Scientist: The target is a bacterial CHAP domain-containing protein, or one domain of it: MTPDQAVARARGMIGKGVRYKLGRGGIDPASPTPATPDGLCDCSGFICWVLEMSRKTDHPFYVHFNQGWINTDAIVADVKAPVGLFSPAVARPGALIVYPRSGKKVGHVGIVTKVTGGMPDLVVHCSSGNFKSTGDAVRETPPTVFNRPATVLAWWAGF

The starting minibinder has 65 residues: DEEMERRQLIGQIAVLLEEIGDAEAKRQVKEFDRWVKSKDYAKAKALKAELSARLARLKAERRRQ

The predicted pose of the binder on its target:
């Protein structure tokens, strides 16, 4: 798949009634939806599905980092030690925007869909905030939630 | 945080061990698991450096054949 196809796939899930739950979704990339049968997905499960991969992987970095699960912490660690699925990126459509957990606060990840002035302008992401505010967890929003010091941009090796 | 840095180092070593894949690397996986439990960060970094050099030598040997 291309970066533009990943953006289109992510946007195709806006307004589809996906609900947010941590630890759910993203298992079967062949499914027409990132969500579980009962409609639940989290941020990293959504992104794995967008990239046509399972969040549960046998890649040795992820096996030893997080028991095979791709989550925000694993993506950030992969980017910083590029031995796996992701490398550092500049702001461009198809790049991931991600920050790791901080204390007890979970991290977050989305896919950049629009860049303005060399900066992310719009992001599609599956979030609890989107769900609470609109009833749909998958939305395209400004990158406001990603305005954090630990946020990095990531490029998937499969592009 | 220290836990994420530790997991990152562990993941890097795991990738190197799998790419090398010989009998010694398989034995080293068992020692590596023990060092992870003991939090011996210095030994883990030394192992990473050794494996990186060994992999580079193996790749150089394959190019000559």
């Amino acid at each position: 798949m291309t970066p533009d196809q990943a953006v289109a796939r992510a946007r195709g899930m806006i307004g589809k009634g996906v609900r947010y739950k941590l630890g759910r979704g993203g298992i079967d990339p062949a499914s027409p939806t990132p969500a579980t049968p009962d409609g639940l997905c989290d941020c990293s499960g959504f992104i794995c599905w967008v990239l046509e991969m399972s969040r549960k992987t046998d890649h040795p970095f992820y096996v030893h980092f997080n028991q095979g699960w791709i989550n925000t912490d694993a993506i950030v660690a992969d980017v910083k030690a590029p031995v796996g699925l992701f490398s550092p990126a500049v702001a461009r459509p198809g790049a991931l925007i991600v920050y790791p957990r901080s204390g007890k606060k979970v991290g977050h990840v989305g896919i950049v869909t629009k860049v303005t002035g060399g900066m992310p302008d719009l992001v599609v992401h599956c979030s609890s905030g989107n769900f609470k505010s609109t009833g749909d967890a998958v939305r395209e929003t400004p990158p406001t939630v990603f305005n954090r010091p630990a946020t990095v941009l990531a490029w998937w090796a499969g592009f | 945080d220290e836990e994420m840095e530790r997991r990152q180092l562990i993941g890097q070593i795991a990738v190197l061990l799998e790419e090398i894949g010989d009998a010694e690397a398989k034995r080293q996986v068992k020692e590596f698991d023990r060092w992870v439990k003991s939090k011996d960060y210095a030994k883990a970094k030394a192992l990473k450096a050794e494996l990186s050099a060994r992999l580079a030598r193996l790749k150089a040997e394959r190019r000559r054949q």

What is the site like?

Colleague: It is mostly helical, comprising target P60, F61, H64, F65, D73, V76, A77, K80 and A81, with H59, N66 and V83 in loops. The starting binder has no reliable placement. All structures and binding effects here are computed estimates, untested by experiment.

Scientist: The first round swaps M4A and Q8M into binder helix 1. Is predicted binding up, down or flat?

Colleague: Down. Neither version settles into a trustworthy pose, so contacts cannot say why. The starting design stays.

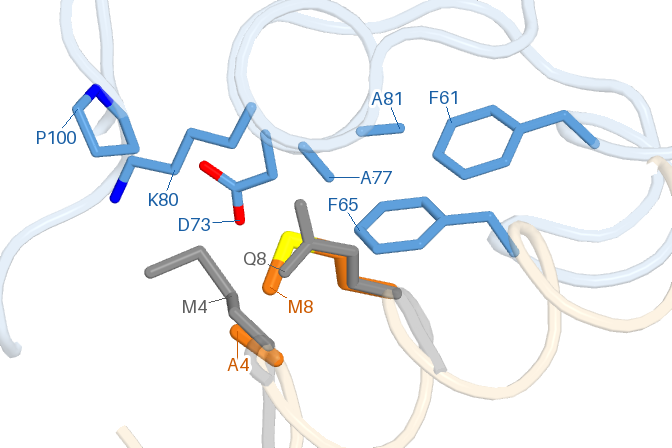
Binder swaps M4A and Q8M, old side chains gray and new orange, with target residues including F65, A77 and K80 in blue. The close-ups each come from a single predicted structure, whose polar contacts are dashed; some don't hold up in repeat predictions, and the text doesn't count them.

Scientist: Following E18A and L58V, how does the binder compare with the start?

Colleague: It is predicted to bind better, and both swaps are kept. A credible pose emerges, with binder A18, in helix 1, against target P60, while binder V58, in helix 3, makes no lasting contact. A methyl group plausibly suits proline's nonpolar ring better than a carboxylate, though neither swap is isolated.

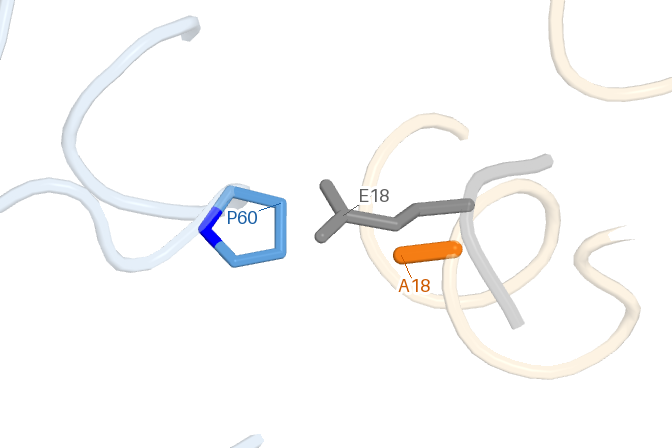
Binder swap E18A with target P60.

Scientist: What is the expected outcome of Q8I?

Colleague: Probably improved binding, and it carries forward. Glutamine touches target A77 and A81 and hydrogen-bonds to the A77 backbone. Isoleucine gives up that bond but packs against both alanines and target K80. Hydrophobic packing apparently outweighs the bond, even though binder Q12 stops packing against target A81.

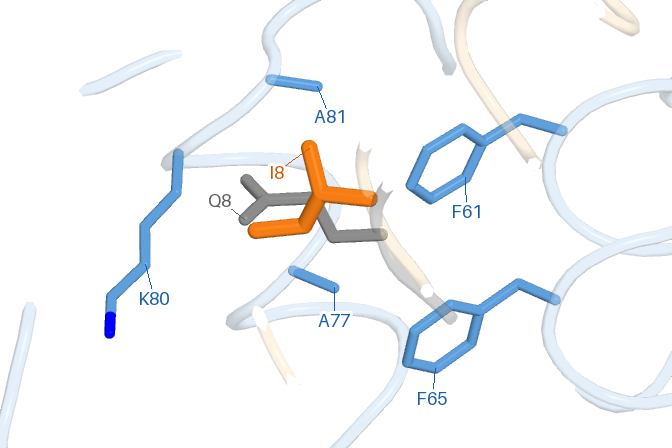
Binder swap Q8I with target A77, K80 and A81.

Scientist: What is the predicted effect of R7N with I8T?

Colleague: Negative, strongly so, and both are dropped. Binder R7, in helix 1, lies against target F65 and hydrogen-bonds to its backbone, while binder I8 covers the alanine patch. With smaller polar replacements, the binder cannot be placed reliably. Either loss could be responsible.

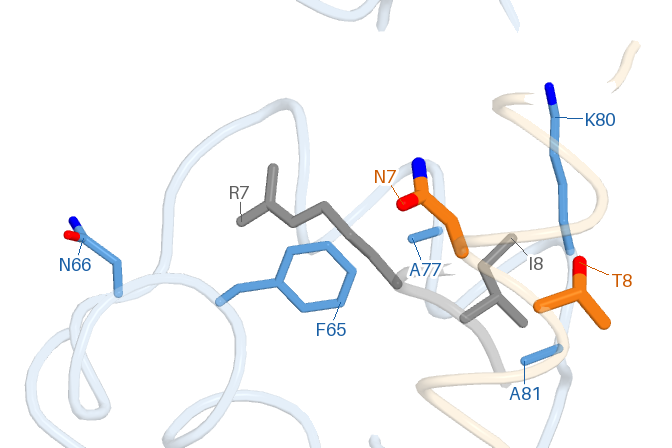
Binder swaps R7N and I8T with target F65, A77, K80 and A81.

Scientist: Explain what M4E with A44L does.

Colleague: It leaves predicted binding about unchanged, so neither is adopted. Binder position 4 trades contact with target A77 for packing and a salt bridge with target K80, perhaps an even exchange. Binder position 44, in helix 3, has no stable contact either way.

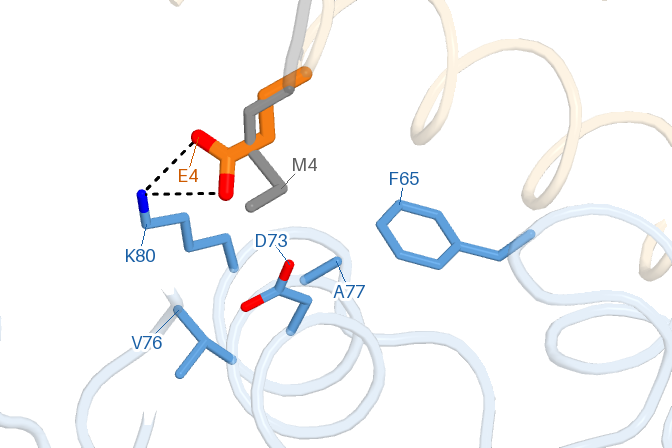
Binder swap M4E with target A77 and K80.

Scientist: Is I8G with Q12E deleterious?

Colleague: Yes, severely, in the prediction, and both are discarded. Glycine removes the side chain covering target A77, K80 and A81, and tends to weaken helices. Binder Q12, also in helix 1, touches target V83 and hydrogen-bonds to the target's A81 backbone, and glutamate lacks its donor group. No dependable pose remains, and either swap may contribute.

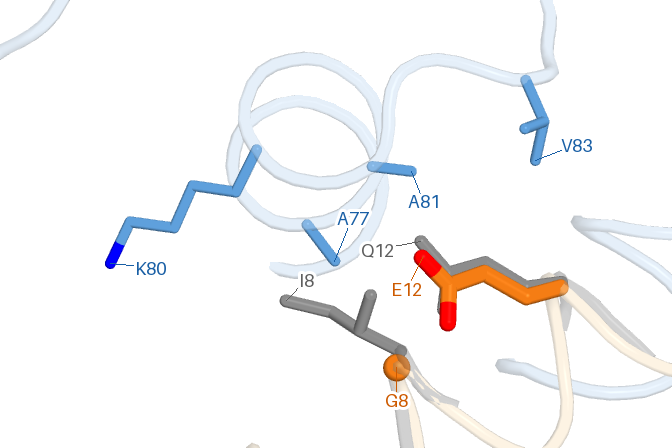
Binder swaps I8G and Q12E, laid onto the earlier pose, with target A77, K80, A81 and V83.

Scientist: Up, down or flat after M4W and I10F?

Colleague: Predicted flat, so neither is kept. Methionine reaches only target A77, whereas tryptophan adds target F65, D73 and V76. Binder position 10, in helix 1, just grazes target H64 before and after. The contacts don't explain why the broader packing brings no gain.

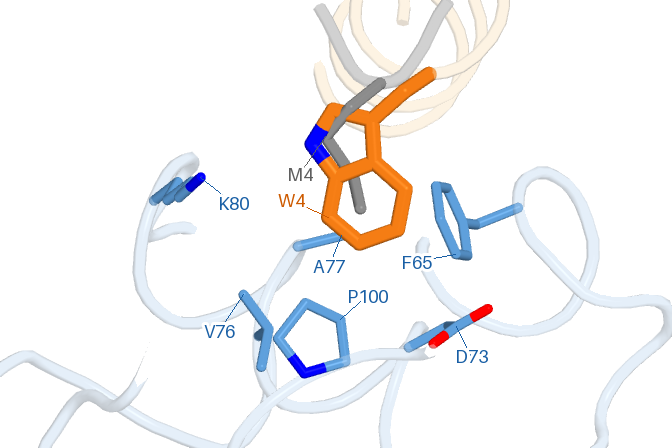
Binder swap M4W with target F65, D73, V76 and A77.

Scientist: How does I8M alone compare with the best design so far?

Colleague: It is predicted to bind comparably, so isoleucine stays. Methionine retains target A77 and K80 and exchanges A81 for F61. Binder R7 gains a hydrogen bond to target N66, and binder Q12 gains packing against target A81. Another sizeable hydrophobic side chain seems acceptable here.

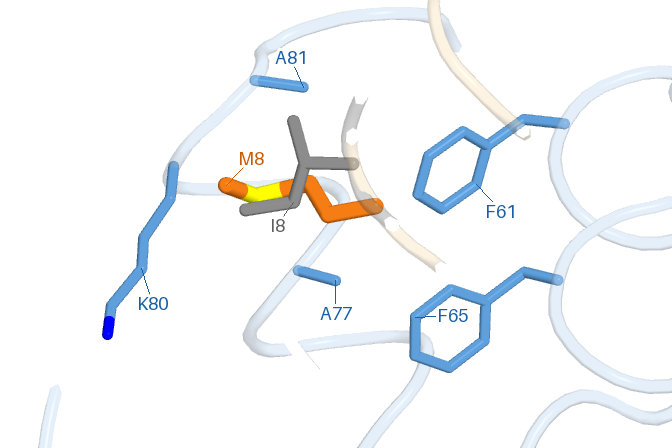
Binder swap I8M with target F61, A77, K80 and A81.

Scientist: What should we expect from Q12N with V29I?

Colleague: Probably diminished binding, so both are set aside. Asparagine still touches target V83 but loses the hydrogen bond to the target's A81 backbone, plausibly because it is one carbon shorter. Binder position 29, in helix 2, only brushes target H64 either way, though its contribution can't be excluded.

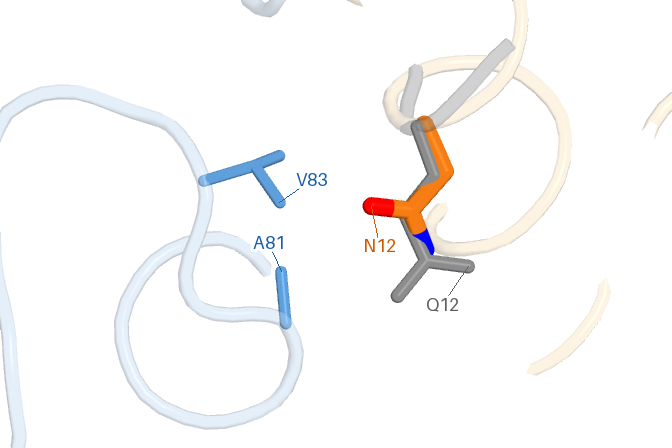
Binder swap Q12N with target A81 and V83.

Scientist: What is the modelled effect of M4F with E5D?

Colleague: Positive, and both join the best design so far. Phenylalanine extends methionine's contact with target A77 to F65, D73 and V76. Neighboring binder position 5 has no persistent contact before or after. Aromatic packing may help, but tryptophan reaches the same residues without a gain when paired with I10F, so the credit belongs to the pair.

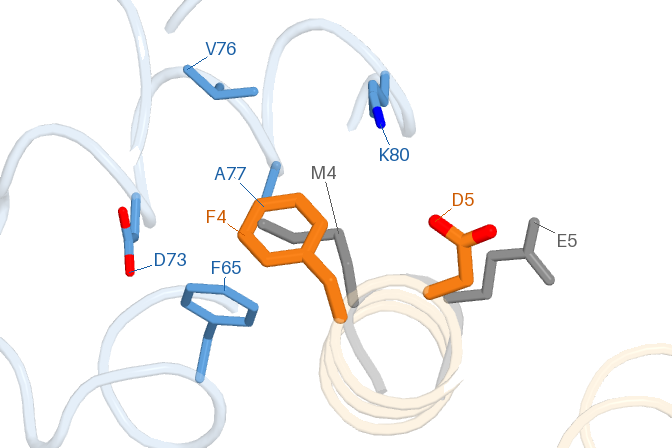
Binder swaps M4F and E5D with target F65, D73, V76, A77 and K80.

Scientist: Explain what I8K does to binding.

Colleague: It impairs predicted binding, so isoleucine remains. Lysine keeps target A77 and reaches F61, but loses K80 and A81. Its charge is probably unwelcome on a largely nonpolar patch beside the target's own lysine.

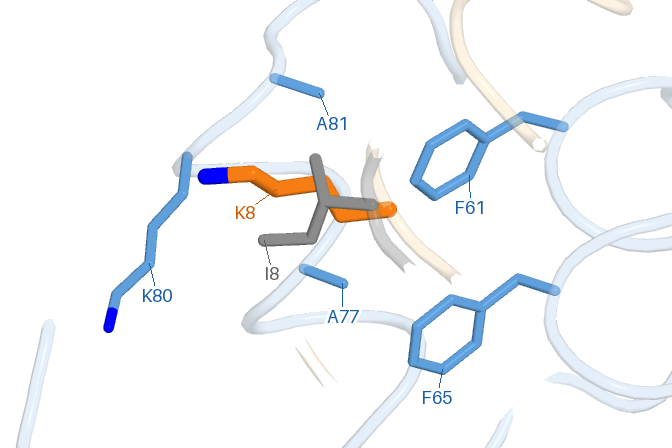
Binder swap I8K with target F61, A77, K80 and A81.

Scientist: Is G11L deleterious?

Colleague: Yes, predicted binding falls sharply, and glycine stays. Binder G11, in helix 1, only skims target F61, and with leucine there is no reliable pose. The helix likely passes too close to the target here to fit a bulky side chain, so a light contact need not mean spare room.

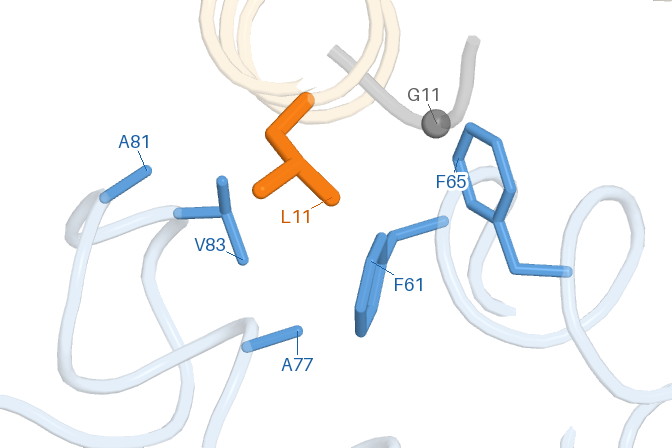
Binder swap G11L with target F61, F65 and A81.

Scientist: Is binding up, down or flat after F32N, in helix 2?

Colleague: Flat in the prediction, and the swap isn't adopted. Phenylalanine rests on target H64, while asparagine has no regular partner. Binder D33 instead packs against that histidine and hydrogen-bonds to it, which may compensate.

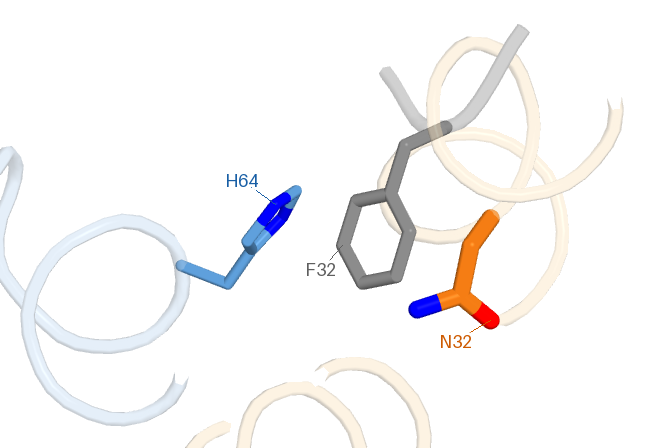
Binder swap F32N with target H64.

Scientist: Following R7Y and F32Y, how does the binder compare with the best design so far?

Colleague: It is predicted to bind far worse, so neither is kept. Binder Y7 touches target F65, D73 and A77 but lacks arginine's backbone hydrogen bond. Binder F4 shifts from target F65 to P100, and binder position 32 loses target H64. Since losing that last contact is tolerated in F32N, R7Y is the likelier cause, though it isn't isolated.

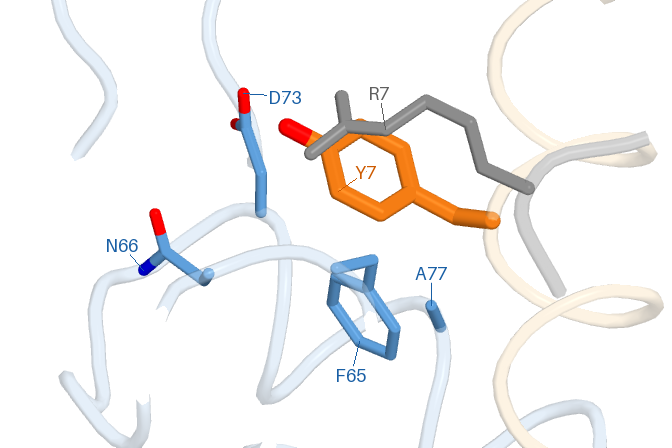
Binder swap R7Y with target F65, N66, D73 and A77.

Scientist: What is the expected outcome of I8V?

Colleague: Probably weaker binding, so isoleucine is retained. Valine holds target A77 and A81 but no longer reaches K80, suggesting it is too small for the patch. Binder R7 also comes near target R101, where like charges may repel.

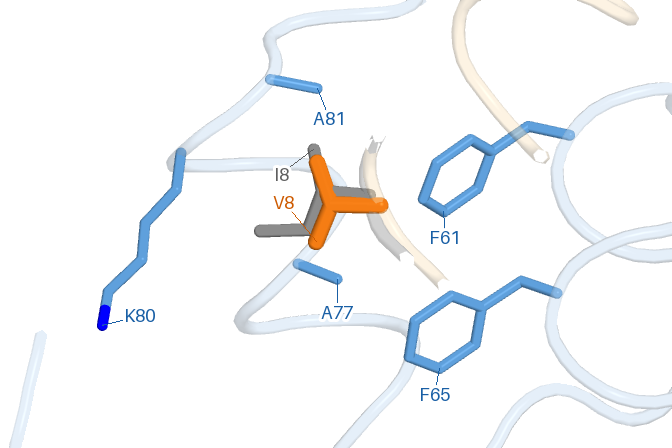
Binder swap I8V with target A77, K80 and A81.

Scientist: What is the predicted effect of A44L with K45E?

Colleague: Positive, and both are kept. Neither helix 3 position makes stable contact with the target before or after, but binder D5 gains a salt bridge to target K80. Any benefit is presumably indirect, perhaps through overall charge or helix packing. A44L gives no gain alongside M4E, but that doesn't isolate K45E.

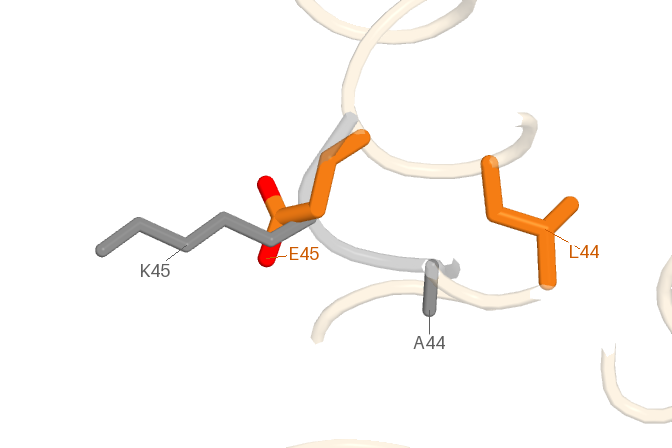
Binder swaps A44L and K45E, with no target residue close enough to draw.

Scientist: Which design is best overall?

Colleague: The one carrying M4F, E5D, Q8I, E18A, A44L, K45E and L58V. It has a confidently modelled interface and is predicted to bind far better than the start: DEEFDRRILIGQIAVLLAEIGDAEAKRQVKEFDRWVKSKDYAKLEALKAELSARLARVKAERRRQ

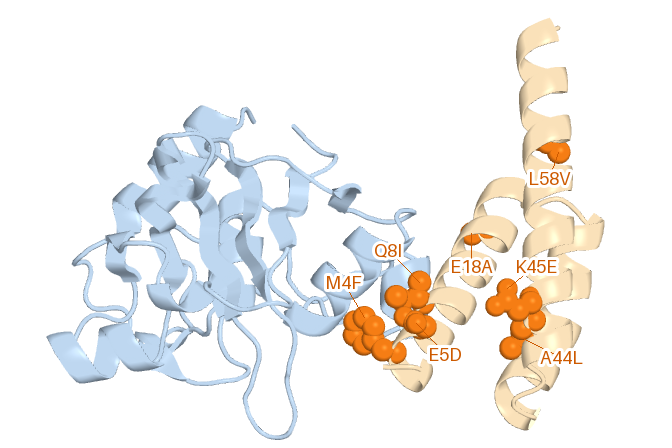
The final complex, target pale blue and binder pale orange, with side chains that differ from the start as orange spheres.

Scientist: So what does this target want from a binder?

Colleague: The predictions favor a largely nonpolar face on helix 1. Binder position 8 does best with a sizeable hydrophobic residue, isoleucine or methionine, against target A77 and K80. Binder F4 spreads over target F65, D73, V76 and A77, although that position appears more tolerant. Small residues seem to suit binder positions 11 and 18, with glycine by target F61 and alanine on P60. Binder A14 and V15, never varied, also meet target P60, and binder F32 provides a replaceable contact with target H64.

Polar contacts flank this face: binder R7 and Q12 hydrogen-bond to the target backbone at F65 and A81, respectively, and binder D5 pairs with target K80. The predictions favor keeping those long hydrogen-bond donors, and avoiding bulk at binder position 11 and small or positively charged side chains at position 8.